The target was a SulP family sulfate permease from Enterobacterales, represented by a sequence that may cover only one domain. The binder was an antibody Fv.

Target sequence: MGRWWRYKWITFHPSLTAAAERIFSELLTRCDNYDTIILQWDAVPVLDAGGLNAFLRFTEALTEQQLLVITDIPFQPLKTLARARVKPISGKLNFYASLPEALAALQNN

Starting Fv: VH: QVKLVQSGAEVKKPGASVKVSCKASGYTFTSYEMAWVRQAPGQGLEWIGEIYPGDGDTNYAQKFQGRATMTADTSTSTVYMELSSLRSEDTAVYYCARRRIFGGALAVWGQGTTVTVSS VL: DIQMTQSPSSLSASVGDRVTITCQASQDIDFFLNWYQQKPGKAPKLLIYYASNLQSGVPSRFSGSGSGTDYTFTISSLQPEDIATYYCQQWYSDPFTFGGGTKVEIK

Co-folded model of the target and the binder:
Amino acid sequence: MGRWWRYKWITFHPSLTAAAERIFSELLTRCDNYDTIILQWDAVPVLDAGGLNAFLRFTEALTEQQLLVITDIPFQPLKTLARARVKPISGKLNFYASLPEALAALQNN
Amino acid sequence: QVKLVQSGAEVKKPGASVKVSCKASGYTFTSYEMAWVRQAPGQGLEWIGEIYPGDGDTNYAQKFQGRATMTADTSTSTVYMELSSLRSEDTAVYYCARRRIFGGALAVWGQGTTVTVSS
Amino acid sequence: DIQMTQSPSSLSASVGDRVTITCQASQDIDFFLNWYQQKPGKAPKLLIYYASNLQSGVPSRFSGSGSGTDYTFTISSLQPEDIATYYCQQWYSDPFTFGGGTKVEIK
């Protein structure tokens, strides 16, 4: 219970394109008080240059103590992140196939 | 206060080796890749390679493959770059530089270490 | 290896002028390009990452744009403290090569 308000997850629009700047800008207003940010990407079939740009700016705002978790990422966005040298890093960025798997892993720790 | 502090200047003869250190502080050492970049006098920047201290994985530019060796000591948060079989054209300022956590940009730089190779 | 052709190699401009530097890659680098500033005797400083993102703490007069093989760095109003050499760097594929640099001076 006390650790639940430290998590936040958001379902994205079907594409992270030029509109992604508005989405991530709003997300940032909600991240200040959380140690873990969970992004569920099941409705994000495409991550283009505009979306990647917005994502990288979003990561600029994260602190050393914040963990970013991505779930349900489709193949194309995963390839785009990998090309951009966005990789799993213990304690910084984790990927899970589903939100339930992510929550189970976070509670075990 | 993220900081990268490098070892002092070196003077070497051709054929020798040099080992430059880069001590990191103010961040989680094992989470960020560290690159080495050099700059010969009056010239531009040249990427040598990088190391991921989290697992020790290295990646070298082909030009330096076989001569450059990068290592990390997680107990002291220090990266080392060793360059062997030195030539006069290896005379340069050698920089360590840490990547951003996400993406390939070199966000934090050491002060540089001057290596002079002369007879 | 990806060659980065930076131009001009040097330029002189007056305070307040708009300064434009270009960088051309030998192949499409899909916005994977950074811009750095280096003052004499100092380490380089990251200004712009992923073609157009301003690094934290960098003045807004600096900007980047471009796509494909052709990228542009702009100083909207040159200031005396902007005297430096500017470098582009691609990070599309290793080795992560730099451009030859552009030395910017005040008239």

The site comprised a helical face from Ala49 to Glu60, the loop residue Glu64, and a stretch from Arg83 to Leu93 that ran from helix through loop into strand. Antibody residues are marked HC (heavy chain) or LC (light chain) and numbered sequentially along each chain; unmarked residues belong to the target. Initially, CDR-H3 spanned both stretches, CDR-L2 lay along the helical face, and CDR-L3 covered Arg83 to Arg85. All structures and binding effects described here were predicted, and none was measured.

## Mutant 1: LC F32Q + W91Q

LC F32Q + W91Q scored far below the starting design, which remained the incumbent. LC Phe32 had rested against Arg83 and Ala84, and LC Trp91 against Ala84 and Arg85. The mutant could not be placed reliably, suggesting that flexible, polar glutamines were poor substitutes for one or both rings.

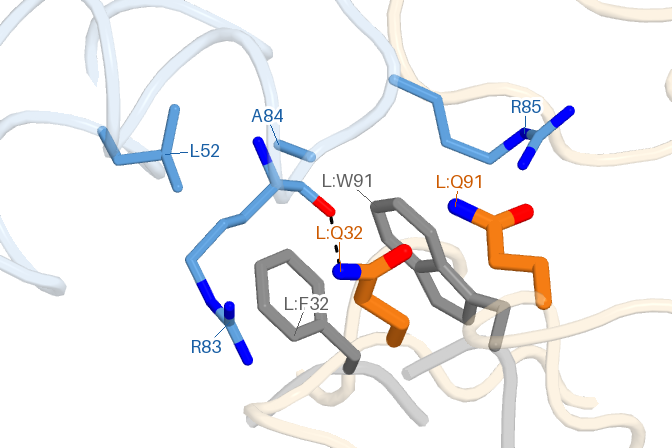
LC F32Q + W91Q, with old side chains in gray, new ones in orange, and target Leu52, Arg83, Ala84 and Arg85 in blue. Only one of the repeated predictions is pictured each time, with dashes for its possible hydrogen bonds; the text counts only contacts that most of the models share.

## Mutant 2: HC S31I + Y52A

Predicted binding was stronger with HC S31I + Y52A, and this mutant became the incumbent. HC Ser31 had touched Lys92, whereas HC Ile31 packed against Glu64 and Ile89, the latter no longer contacted by HC Ile101. HC Ala52 gave up the tyrosine's contact with Lys87. Elsewhere, HC Arg100 gained packing against Glu60, and the LC Trp91 backbone hydrogen-bonded to Arg85. The isoleucine's nonpolar surface may have helped, but the mutations were not tested separately.

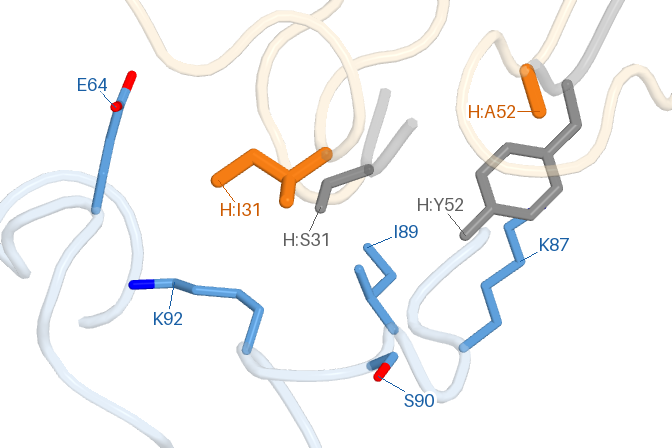
HC S31I + Y52A with target Glu64, Lys87, Ile89, Ser90 and Lys92.

## Mutant 3: LC F31Y + Y92A

LC F31Y + Y92A was predicted to bind more tightly than the incumbent, and both mutations were carried forward. LC Tyr31 preserved the ring contact with Ala49. LC Tyr92 had packed against Arg83 and hydrogen-bonded to Arg83 and Arg85, while the alanine only grazed Arg85. However, new salt bridges joined LC Asp30 to Arg83 and LC Asp94 to Arg85. Removing the bulky side chain possibly let these arginines reach the aspartates.

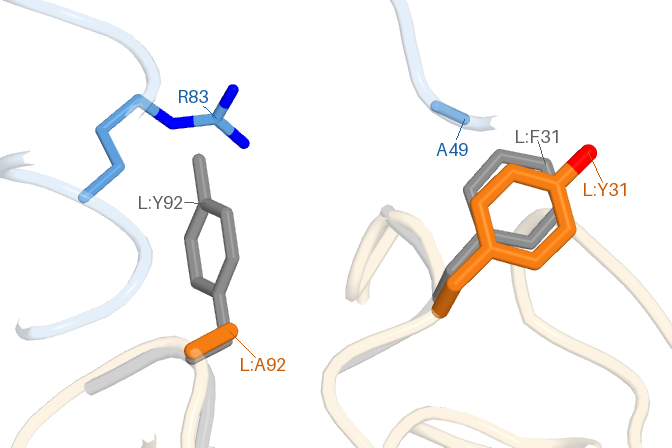
LC F31Y + Y92A beside target Ala49 and Arg83.

## Mutant 4: HC R98Q

Computed binding went down sharply with HC R98Q, which was not kept. Neither side chain contacted the target steadily, and the only new feature was that HC Arg99 came near the like-charged Lys87. The contacts did not readily explain so large a loss; HC Arg98 may have supported the shape of CDR-H3.

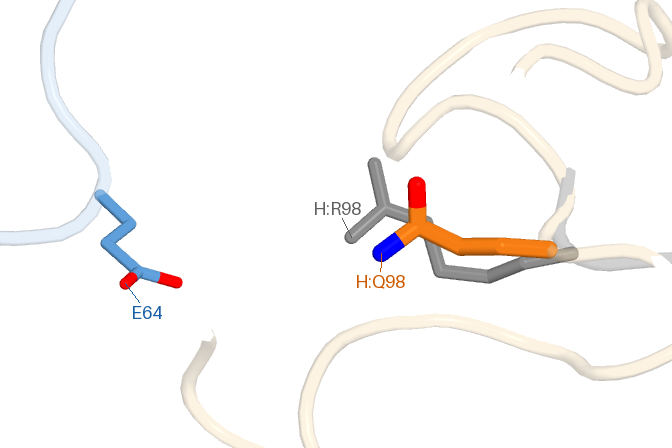
HC R98Q shown with target Glu64.

## Mutant 5: HC R100F + F102V

HC R100F + F102V scored far below the incumbent and was discarded. HC Arg100 had formed a salt bridge with Glu60 and a hydrogen bond to the Leu56 backbone, while HC Phe102 had nestled among Thr59, Val86 and Leu93. No dependable bound arrangement emerged for the mutant. Loss of the charge, the nonpolar packing or both could have been responsible.

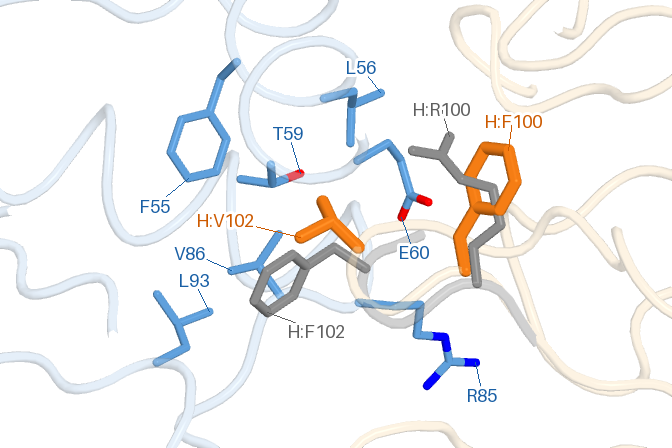
HC R100F + F102V with target Leu56, Thr59, Glu60, Val86 and Leu93.

## Mutant 6: HC F102V + LC Q55R

With HC F102V + LC Q55R, the modelled interaction became much weaker, and the incumbent stood. HC Val102 still met Thr59 and Val86 but fell short of Leu93. LC Arg55 lost the glutamine's marginal contact with Glu60 and formed no salt bridge, and the LC Trp91 hydrogen bond to Arg85 disappeared. Poorer filling of the hydrophobic patch was a plausible cause, although the arginine could also have contributed.

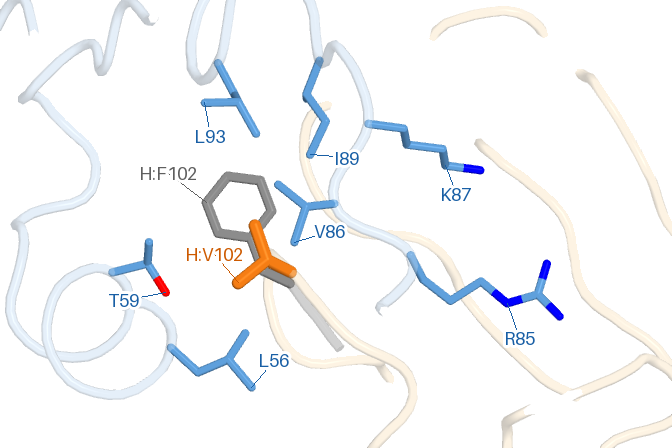
HC F102V among target Thr59, Val86, Ile89 and Leu93.

## Mutant 7: HC G103A

HC G103A was predicted to bind more weakly and was not retained. HC Gly103 had made a main-chain hydrogen bond with the Ala84 backbone; alanine lost it and only brushed Leu56 and Ala84. The close backbone approach probably depended on glycine's small size or conformational freedom.

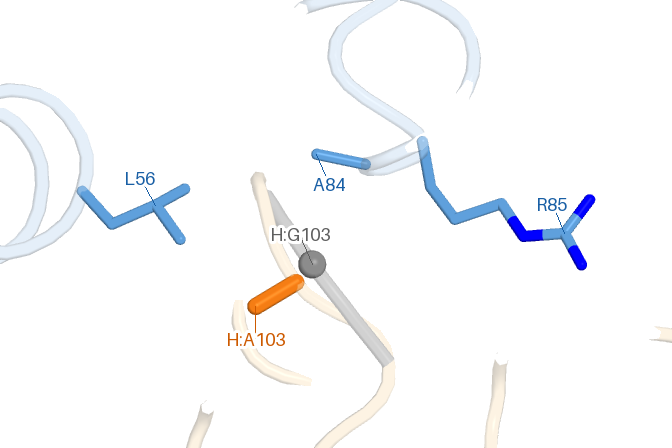
HC G103A near target Leu56, Ala84 and Arg85.

## Mutant 8: HC Y32W + LC Y50F

Predicted binding was much weaker for HC Y32W + LC Y50F, leaving the incumbent unchanged. HC Trp32 kept a hydrogen bond to Glu64 but lost the tyrosine's packing there. LC Phe50 covered Leu52, Asn53 and Leu56 as before, while the LC Trp91 backbone released Arg85. These modest differences did not fully account for the decline or show which mutation mattered.

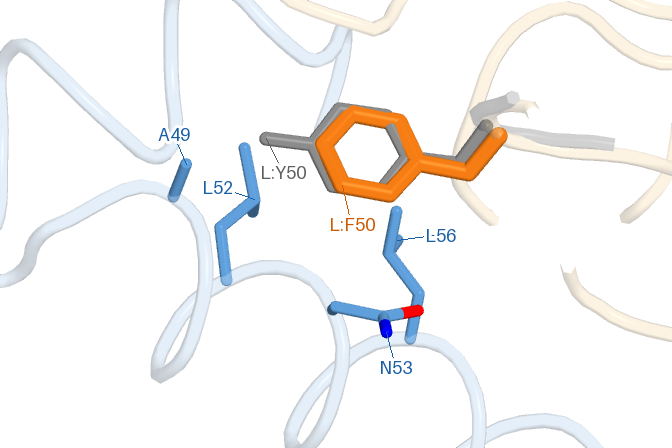
LC Y50F with target Ala49, Leu52, Asn53 and Leu56.

## Mutant 9: HC R100D

HC R100D sent computed binding steeply down and was rejected. The arginine had engaged Glu60 and the Leu56 backbone, whereas the mutant had no well-defined position on the target. A short, negative side chain presumably replaced attraction to Glu60 with repulsion.

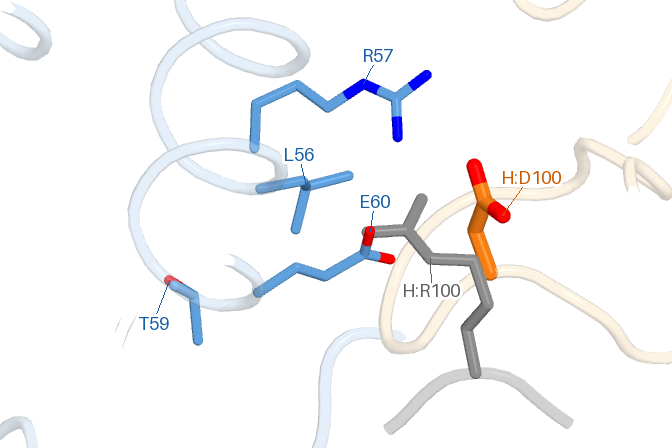
HC R100D beside target Leu56, Arg57, Thr59 and Glu60.

## Mutant 10: HC I101L + LC F96L

HC I101L + LC F96L scored about level with the incumbent and did not replace it. HC Leu101 retained contact with Lys92 and added Ile89. LC Leu96 lost most of the phenylalanine's packing against Arg85, and HC Arg99 drew near that like charge. Either both mutations were tolerated or their effects offset each other.

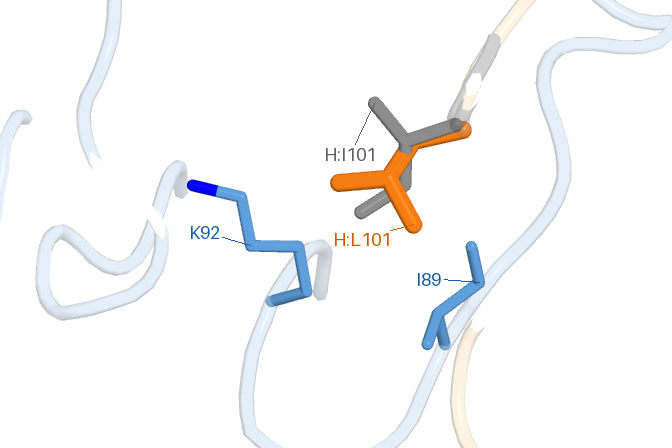
HC I101L with target Ile89 and Lys92.

## Mutant 11: HC G103V + LC Y49H

The modelled interaction grew far weaker with HC G103V + LC Y49H, and neither mutation was kept. HC Gly103 had bonded to the Ala84 backbone, and the framework residue LC Tyr49 had lightly touched Leu56, Arg57 and Glu60. The mutant complex was too uncertain for contacts to be assigned. Crowding by valine would agree with the HC G103A result, but an effect of the histidine could not be excluded.

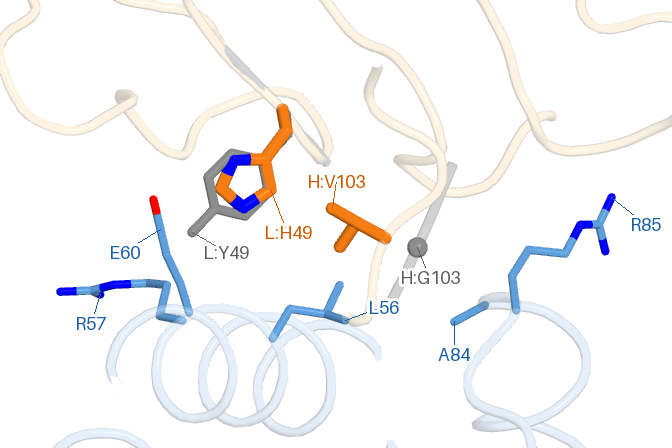
HC G103V + LC Y49H superimposed on the earlier design's pose, with target Leu56, Arg57, Glu60, Ala84 and Arg85.

## Mutant 12: LC D30Y

LC D30Y was predicted to bind far more weakly, so the aspartate stayed. Its salt bridge with Arg83 gave way to tyrosine packing against the same residue, and HC Arg99 came close to the positive Arg85. Ring contact apparently could not substitute for charge pairing here.

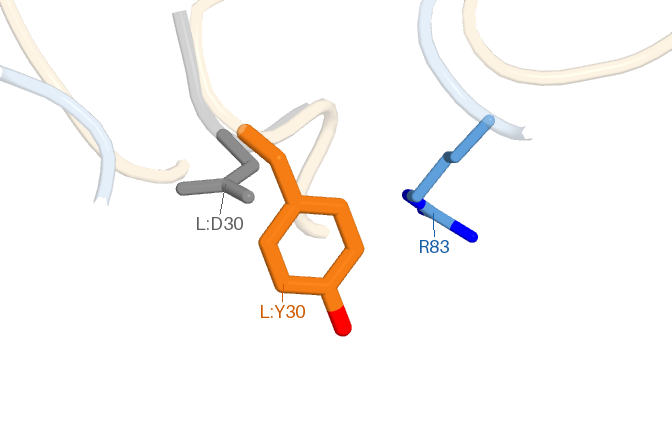
LC D30Y next to target Arg83.

## Mutant 13: HC R100K

HC R100K scored above the incumbent and took its place. The lysine kept both the packing and the salt bridge with Glu60 but lacked the hydrogen bond to the Leu56 backbone. Nearby, HC Phe102 gained contact with Lys92. Taken with the aspartate and phenylalanine mutants, this suggested that positive charge mattered more than the hydrogen bond, and that the slimmer lysine may have let the loop settle more closely.

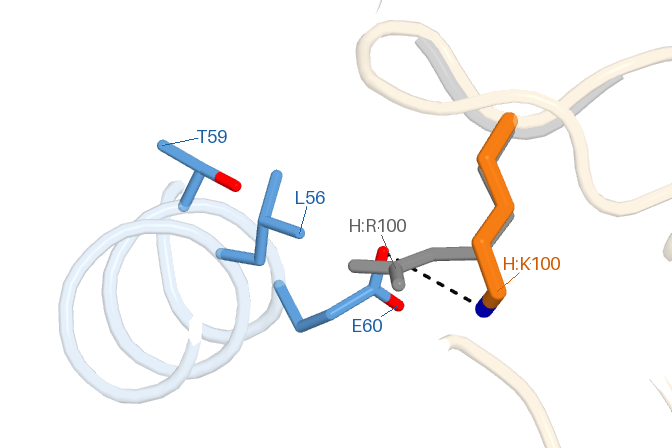
HC R100K with target Leu56, Thr59 and Glu60.

## Mutant 14: HC G103R + LC Y50F

For HC G103R + LC Y50F, computed binding went far down, and the incumbent was retained. HC Arg103 lost the glycine's bond to Ala84 and instead hydrogen-bonded to Asn53, lay against Leu56 and paired with Glu60. HC Lys100 lost its hold on Glu60, and LC Phe50 kept Asn53 but not Leu52 or Leu56. The arginine seemed to displace established interactions, a cost that even a new salt bridge from HC Glu50 to Arg85 did not repay. The share due to LC Y50F was unresolved.

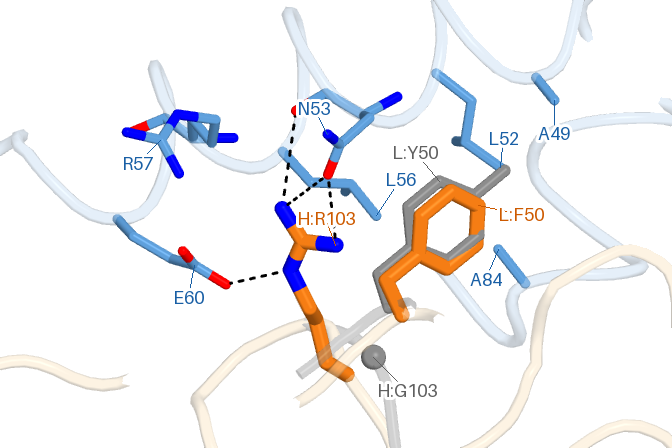
HC G103R + LC Y50F with target Leu52, Asn53, Leu56, Glu60 and Ala84.

## Mutant 15: HC F102L

Predicted binding was far weaker after HC F102L, which was dropped. HC Phe102 had packed among Thr59, Val86, Lys92 and Leu93. The mutant docked differently, with its leucine against Leu78, Leu81, Ala82, Pro88 and Phe95. As the valine mutants had suggested, hydrophobicity alone appeared insufficient without the ring's size and shape.

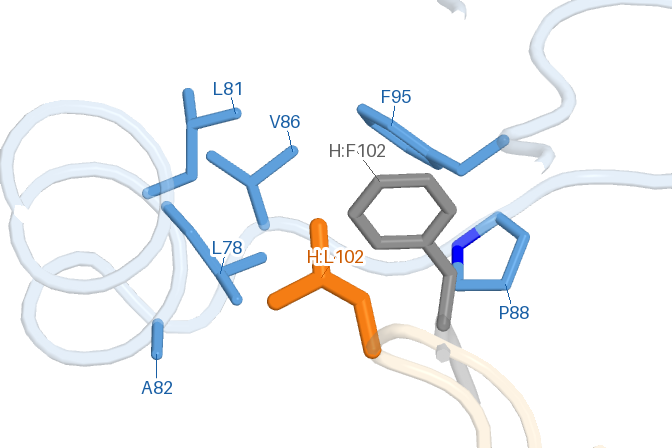
HC F102L, with the earlier binder superimposed on the new pose, among target Leu78, Leu81, Ala82, Val86, Pro88 and Phe95.

## Mutant 16: LC F32K + A92Y

LC F32K + A92Y scored below the incumbent and was not adopted. LC Phe32 had covered Leu52, Arg83 and Ala84, of which lysine retained only Ala84. LC Ala92 had grazed Arg85, and the restored tyrosine made no lasting contact. The LC Asp30 salt bridge to Arg83 was lost, as were the LC Trp91 hydrogen bond to Arg85 and the HC Phe102 contact with Lys92. Either added positive charge or restored bulk could have disturbed Arg83.

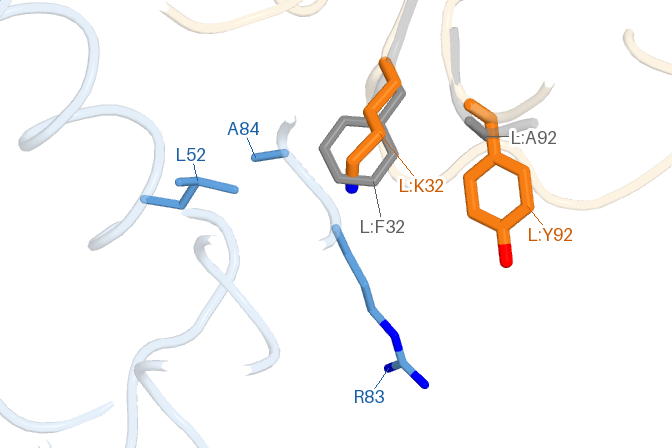
LC F32K + A92Y beside target Leu52, Arg83 and Ala84.

## Final design and target preferences

The best design was mutant 13, carrying HC S31I + Y52A + R100K and LC F31Y + Y92A. It was predicted to bind far more tightly than the starting Fv, and its interface was modelled with confidence.

Final Fv: VH: QVKLVQSGAEVKKPGASVKVSCKASGYTFTIYEMAWVRQAPGQGLEWIGEIAPGDGDTNYAQKFQGRATMTADTSTSTVYMELSSLRSEDTAVYYCARRKIFGGALAVWGQGTTVTVSS VL: DIQMTQSPSSLSASVGDRVTITCQASQDIDYFLNWYQQKPGKAPKLLIYYASNLQSGVPSRFSGSGSGTDYTFTISSLQPEDIATYYCQQWASDPFTFGGGTKVEIK

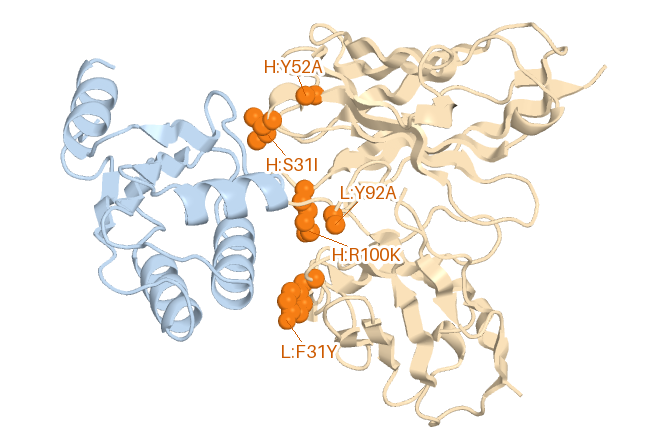
The whole final complex, with the target in pale blue, the binder in pale orange and side chains differing from the start as orange spheres.

The predictions favored a CDR-H3 with a positive residue at HC 100, preferably lysine, opposite Glu60; phenylalanine at HC 102 against Thr59, Val86, Lys92 and Leu93; and glycine at HC 103 for the backbone bond to Ala84. They also favored keeping HC Arg98 despite its lack of steady contact. Around Arg83 to Arg85, the preferred arrangement combined acidic partners, LC Asp30 and LC Asp94, with the rings of LC Phe32 and LC Trp91. HC Ile31 and HC Tyr32 at Glu64, and LC Tyr31 and LC Tyr50 on the helical face, extended the interface, while alanine sufficed at HC 52 and LC 92. The evidence for these outer positions and the LC rings came only from paired mutations, and LC Asp94 was never varied.

The predictions disfavored removing or reversing the charges facing Glu60 and Arg83, shrinking HC Phe102, adding a side chain at HC 103, and exchanging the LC rings over Ala84 for polar residues.